Substitution trials on a minibinder against an (S)-ureidoglycine aminohydrolase cupin domain

The target was an (S)-ureidoglycine aminohydrolase cupin domain-containing protein from Alphaproteobacteria.

Target sequence: MSKLKHLRPSDAGEPIVDRPGPEKLLEGNPEFRSWPCRDGGKVHTGIWAATPGLHKVERDETGLEQFYILEGEVELTEEGSQPKRFGAGDLVVIEPNFRGTWRTISTVKKVYFFVEF

Starting binder sequence: SDEEELRRLARAAGLDLDDPQDRILFRRFKRLVENGADDEGFEDLDPAQARAVIRAAQRIIRAIRDNPALVRSFTRALRRFARRDLGIDFDDDV

All structures were computed, and changes in binding reflect how each modeled interface was rated, not a measurement.

The first trial made Q21W in helix 2 of the binder. The starting design, which served as the parent, could not be placed reliably on the target, so Gln21 had no assignable partners. Given Q21W, the variant was expected to fall short of the parent in binding. Its own placement was also uncertain, leaving the effect of the bulky indole unexplained, and it was set aside.

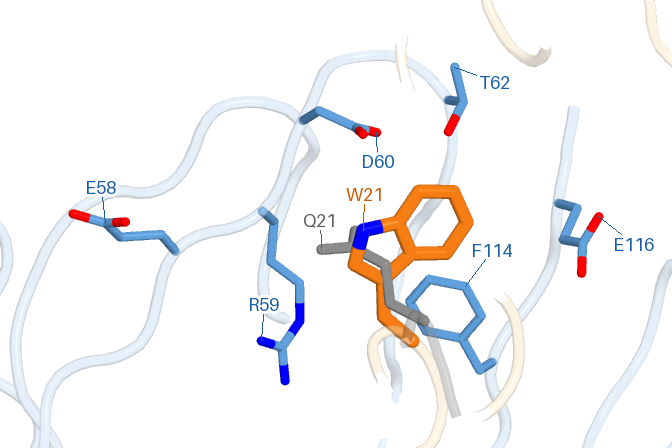
Q21W is shown with the old side chain in gray, the new one in orange and target residues, including Glu58, Arg59, Asp60 and Phe114, in blue. Only one of the repeated predictions is pictured each time, with dashes for its possible hydrogen bonds; the text goes by what most predictions agree on, which may be fewer bonds.

R23K replaced Arg23 in helix 2, whose contacts were likewise undefined. The variant was predicted to show weaker binding than the parent and was dropped. Lysine kept the positive charge but offered fewer hydrogen bond donors, although no dependable model of the complex showed whether that mattered.

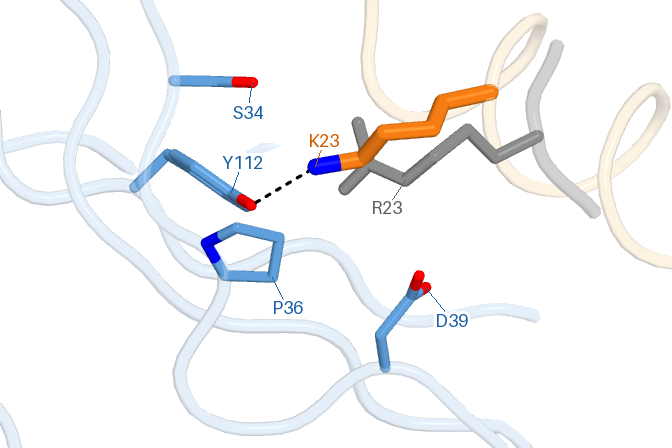
R23K is shown with target Ser34, Pro36, Asp39 and Tyr112.

D19E lengthened Asp19, a binder loop residue with no established partner, by one methylene group. The variant was modeled as a worse binder than the parent and was not kept. Its position on the target was unresolved, so no contact accounted for the loss.

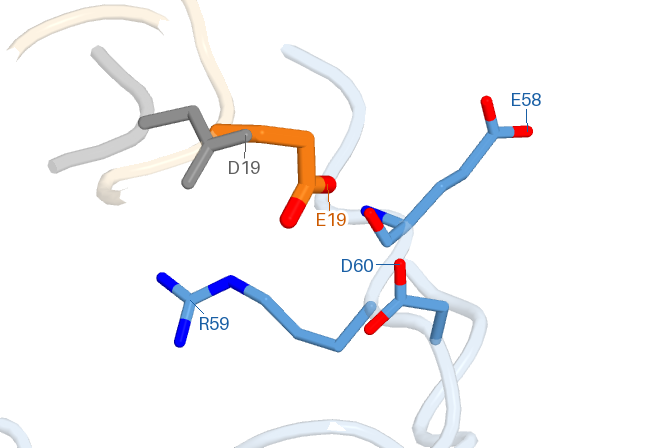
D19E is shown with target Glu58, Arg59 and Asp60, with the parent laid onto the variant's pose.

R28D reversed the charge of Arg28 in helix 2, for which no contacts could be assigned. With R28D, the predicted affinity fell below the parent's, and arginine was retained. An added carboxylate might be unwelcome near acidic target residues, but the variant gave no trustworthy pose in which to check this.

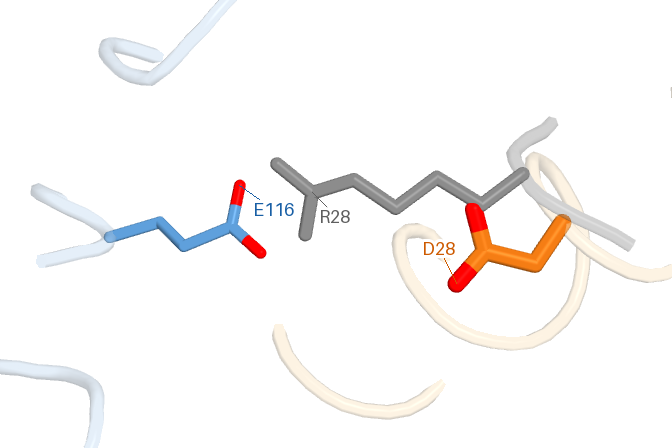
R28D is shown with target Glu116.

D18M and Q21Y together changed the binder's loop residue Asp18 and helix 2 residue Gln21, neither of which had defined contacts. The binder bearing both was predicted to hold the target less well than the parent and was discarded. Its binding mode was unsettled, and the effects of the two larger, more hydrophobic side chains could not be separated.

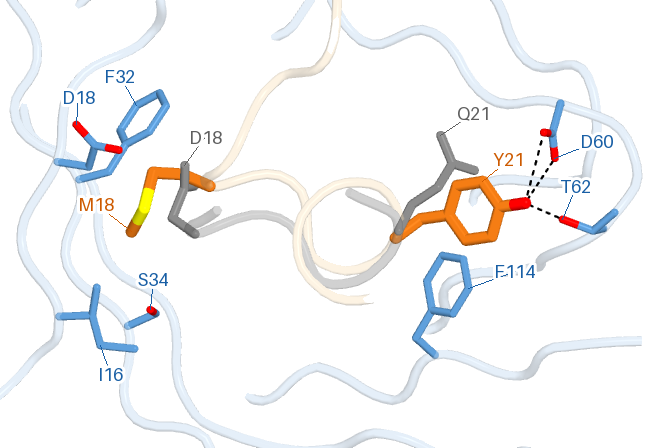
D18M and Q21Y are shown with target residues including Asp18, Phe32, Asp60 and Phe114.

D22E lengthened Asp22 in helix 2, while Q49G removed the side chain of Gln49 in helix 3; the partners of both were unknown. When the pair was modeled, the complex was destabilized relative to the parent's, and neither was kept. No reliable pose emerged. Glycine tends to weaken helices, but either substitution could have been responsible.

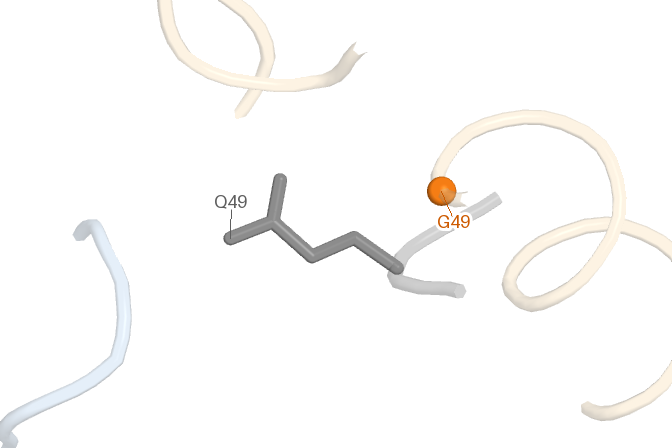
Q49G is shown with the parent laid onto the variant's pose and no target residue near enough to draw.

D46T replaced Asp46, a binder loop residue with no assignable contacts. Given D46T, the variant was expected to surpass the parent in binding by a wide margin, and it became the new parent. The binder now adopted a well-defined pose, in which Thr46 only grazed target Phe117. So slight a contact did not explain the gain. Removing a negative charge may have eased the approach to an acidic surface, or threonine may have favored a more suitable loop shape.

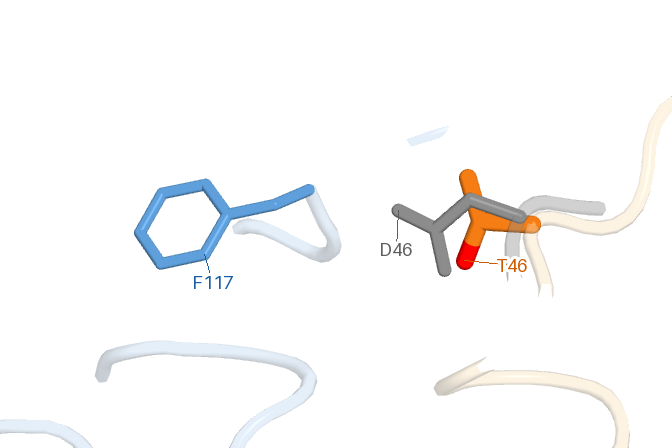
D46T is shown with target Phe117.

The next trial combined D2S and D18S. Binder Asp2, in helix 1, had no persistent target contact. Binder Asp18 lay against target Asp18, Phe32 and Trp48, bringing two carboxylates close together, and made a hydrogen bond to Trp48 and a backbone hydrogen bond to target Ser34. The variant was predicted to show stronger binding than the parent, and both substitutions were carried forward. Ser18 kept both hydrogen bonds without the charge conflict. Binder Asp16 settled against target Phe32 and binder Arg51 paired with target Glu61, while bonds from binder Gly14 and Asp16 to target Lys24, and from Asp16 to target Gly21, were lost. Relief of repulsion was a plausible cause, although this trial alone did not separate the two substitutions.

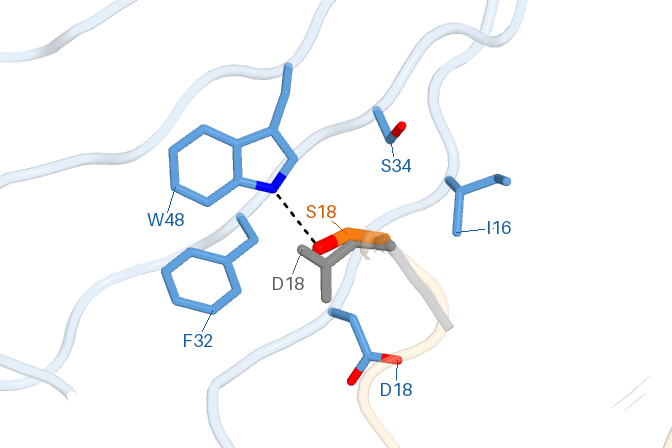
D18S is shown with target Ile16, Asp18, Phe32, Ser34 and Trp48.

G14L and D16H altered the same binder loop. Gly14 had lightly brushed target Gly21 and Pro22, and Asp16 had rested on target Phe32, near the like charge of target Asp18. The variant was modeled as a far worse binder than the parent and was rejected. It could no longer be placed reliably on the target. The larger side chains may have crowded or reshaped the loop, but neither could be blamed individually.

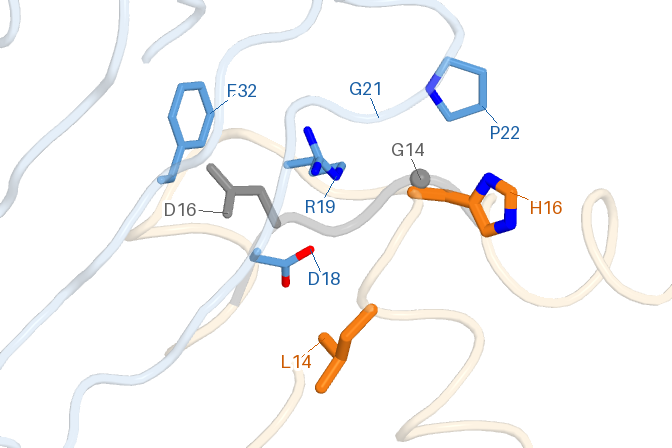
G14L and D16H are shown with target Asp18, Arg19, Gly21, Pro22 and Phe32, with the variant laid onto the parent's pose.

S18D put aspartate back in place of binder Ser18, which had hydrogen bonded to target Ser34 and Trp48, while leaving Ser2 in place. With S18D, the predicted affinity fell, so the parent kept serine. The aspartate preserved those bonds and regained its packing, but again sat close to target Asp18. Contacts with target Lys24 returned, while those of binder Asp16, Arg23 and Arg51 with target Phe32, Ile16 and Glu61, respectively, disappeared. This comparison isolated position 18 and suggested that avoiding like charges mattered more there than extra packing.

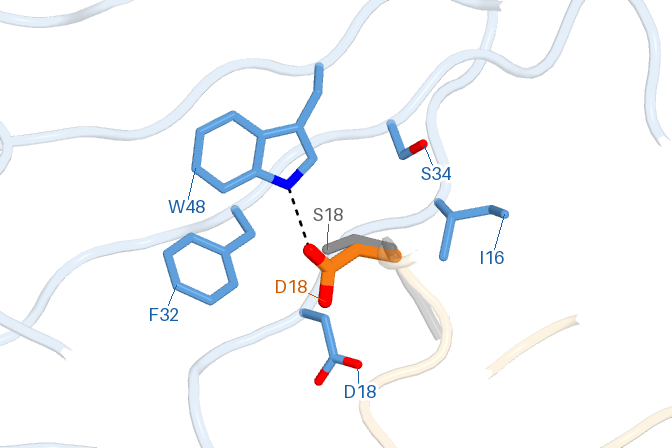
S18D is shown with target Ile16, Asp18, Phe32, Ser34 and Trp48.

Q49E exchanged an amide for a carboxylate in helix 3. Gln49 had nestled against target Thr62 and Glu116 and hydrogen bonded to the backbone of target Phe117. The binder bearing Q49E was predicted to hold the target far less well than the parent and was dropped. Glu49 still lay against Glu116 but lost the other two interactions. Charge repulsion and the loss of a hydrogen bond donor probably outweighed new packing of binder Pro20, Gln21 and Arg23 on target His44, Asp60 and Asp39, respectively.

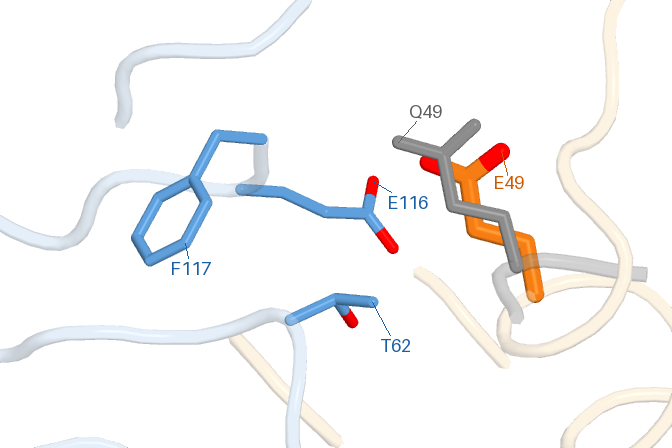
Q49E is shown with target Thr62, Glu116 and Phe117.

R23P replaced binder Arg23, which had leaned on target Ile16, hydrogen bonded to target Ser34 and Tyr112, and formed a salt bridge with target Asp39. When R23P was modeled, the complex was greatly destabilized, and the parent was retained. Pro23 made no lasting contact with the target. Binder Ser18, Gln21 and Gln49 also lost interactions with target Ser34, Glu58 and Glu116, respectively, although binder Asp22 gained a salt bridge with target Lys24. Proline could supply neither the reach nor the charge of arginine, and it may also have distorted helix 2.

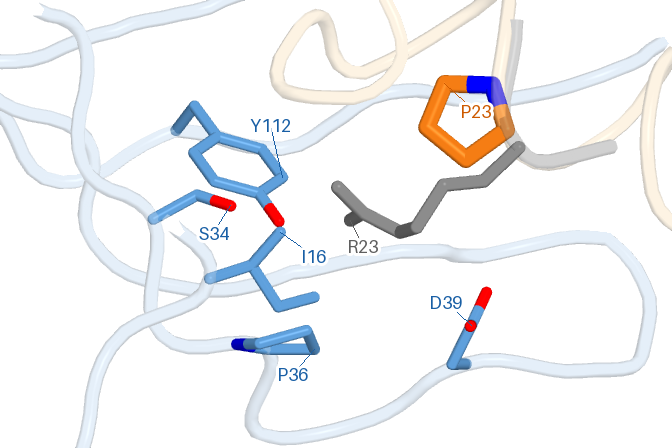
R23P is shown with target Ile16, Ser34, Pro36, Asp39 and Tyr112.

R55K changed Arg55 in helix 3, which had formed salt bridges with target Asp60 and Glu61. Given R55K, the variant was expected to roughly equal the parent in binding, and it was not adopted. Lys55 had no steady partner on the target. The bridges therefore seemed to contribute little, as is common for ion pairs exposed to water, or a nearby positive charge was sufficient.

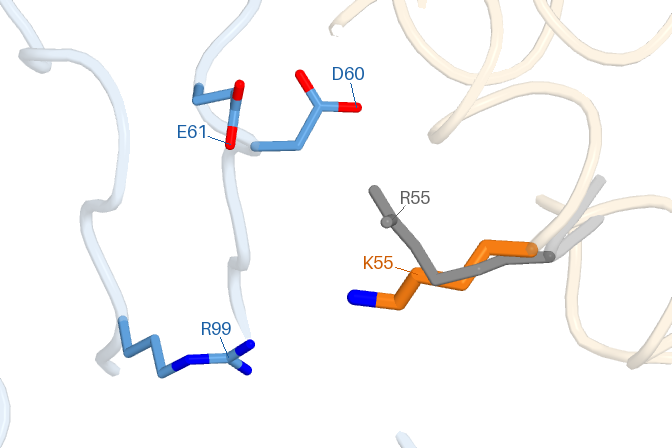
R55K is shown with target Asp60, Glu61 and Arg99.

Q49F put an aromatic ring in place of binder Gln49, which had contacted target Thr62, Glu116 and the backbone of Phe117. The variant was predicted to show much weaker binding than the parent and was discarded. Phe49 merely skimmed Thr62 and Glu116 and made no hydrogen bond, although binder Pro20 and Arg23 gained packing on target His44 and Asp39, respectively. A rigid, nonpolar ring apparently suited this polar site poorly.

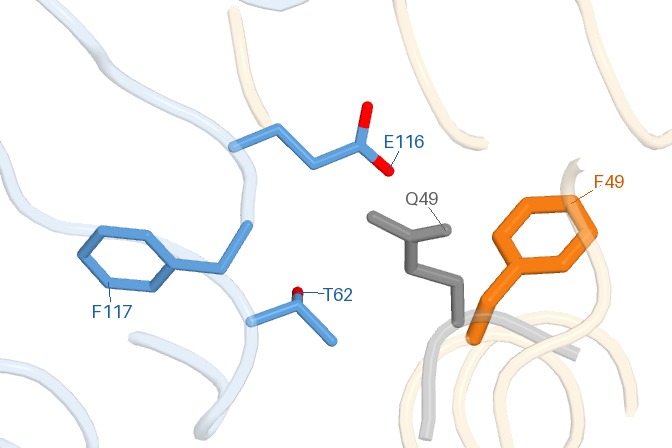
Q49F is shown with target Thr62, Glu116 and Phe117.

D85R reversed the charge of Asp85 in helix 4, which had made no sustained contact with the target. The variant was modeled as a better binder than the parent and took its place. Arg85 did not engage the target either, so direct contacts did not explain the improvement. A more positive binder may have complemented the acidic site at a distance, or the substitution may have helped the binder's own fold.

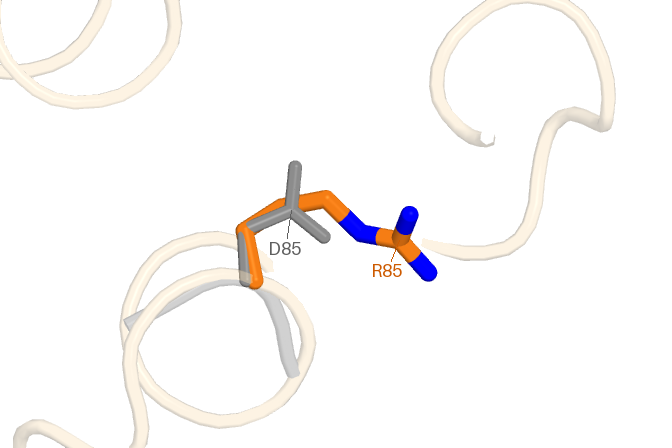
D85R is shown with no target residue near enough to draw.

G14K and R55N were made together. Binder Gly14 had been in glancing contact with target Gly21, Pro22 and Glu23, and binder Arg55 had paired with target Asp60 and Glu61. With both substitutions, the predicted affinity fell below the parent's, and neither was kept. Lys14 packed against Pro22 and Glu23, Asn55 had no stable partner, and binder Arg11 lost its hold on target Val17 and Asp18. The earlier tolerance of R55K made disruption around positions 14 and 11 a reasonable suspect, but asparagine also removed a charge that lysine had preserved, so the cause remained open.

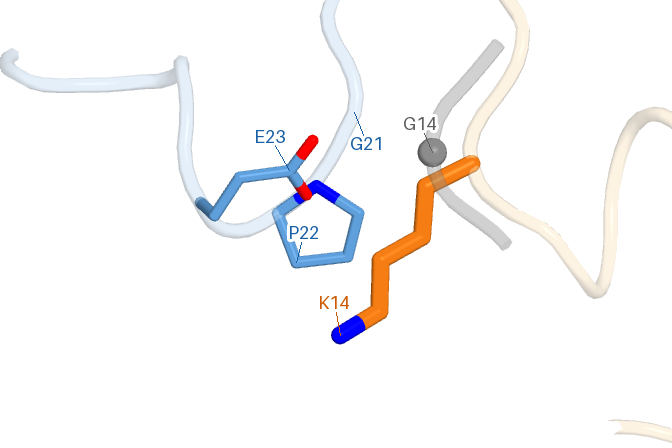
G14K is shown with target Gly21, Pro22 and Glu23.

Q49K introduced a positive charge where binder Gln49 had packed against target Thr62 and Glu116 and bonded to the Phe117 backbone. The binder bearing Q49K was predicted to hold the target about as well as the parent, which was retained. Lys49 reproduced all of these interactions. Alongside the glutamate and phenylalanine variants, this suggested that the site needed a flexible hydrogen bond donor and gained little from a positive charge.

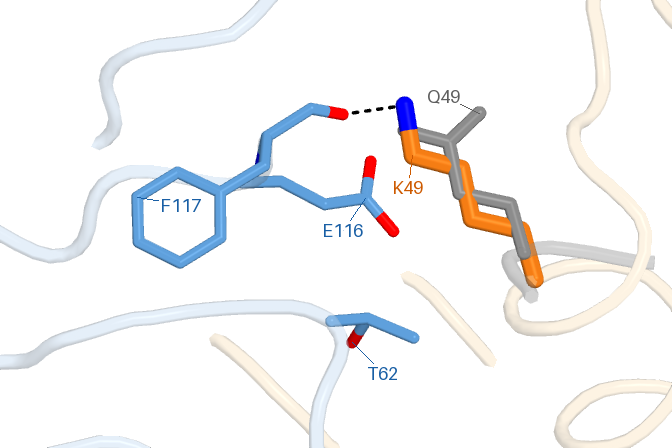
Q49K is shown with target Thr62, Glu116 and Phe117.

R59L replaced binder Arg59 in helix 3, which had formed a salt bridge with target Glu23. When R59L was modeled, the stability of the complex was essentially unaffected, and the parent again stayed. Leu59 made no consistent target contact, implying that this salt bridge was dispensable.

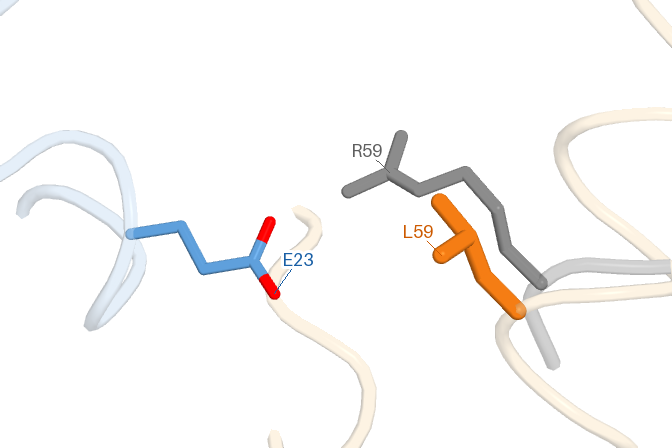
R59L is shown with target Glu23.

The best design overall carried D2S, D18S, D46T and D85R. It had a confidently modeled interface and was predicted to bind far better than the starting design.

Final binder sequence: SSEEELRRLARAAGLDLSDPQDRILFRRFKRLVENGADDEGFEDLTPAQARAVIRAAQRIIRAIRDNPALVRSFTRALRRFARRRLGIDFDDDV

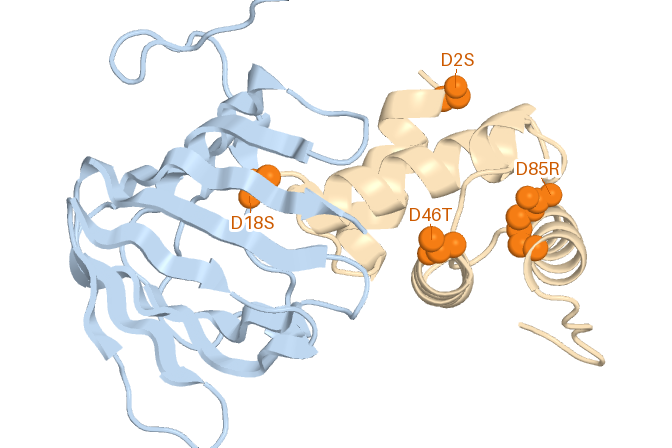
The whole final complex is shown with the target in pale blue, the binder in pale orange and the side chains that differ from the start as orange spheres.

Overall, the predictions favored an interface built on the binder's first loop and helix 2, laid against a target surface of aromatic and acidic residues. Position 23 was best served by arginine, which reached target Ile16, Ser34, Asp39 and Tyr112. Position 18 favored a small, neutral serine that kept hydrogen bonds to target Ser34 and Trp48. In helix 3, position 49 called for a flexible donor, glutamine or lysine, able to lie along target Thr62 and Glu116 and bond to the Phe117 backbone. Threonine at 46 and arginine at 85 were both preferred to aspartate, the former strongly, for reasons the contacts did not reveal.

Other positions supported the final model without being tested individually in a defined pose. Nonpolar binder Pro20 and Ile24 covered target Phe114 and its neighbors, and binder Gln21 bonded to the backbone of target Glu58 and Asp60. Binder Arg11, Arg27 and Arg28 paired with target Asp18, Asp39 and Glu116, respectively, and binder Asp19 with target Arg59. The salt bridges of binder Arg55 or Arg59 could be given up at little predicted cost. The predictions disfavored carboxylates at binder positions 18 and 49, where they faced target acids, as well as phenylalanine at 49 and proline at 23. Less certainly, since the evidence came only from paired substitutions, they also argued against replacing binder Gly14 with a large side chain.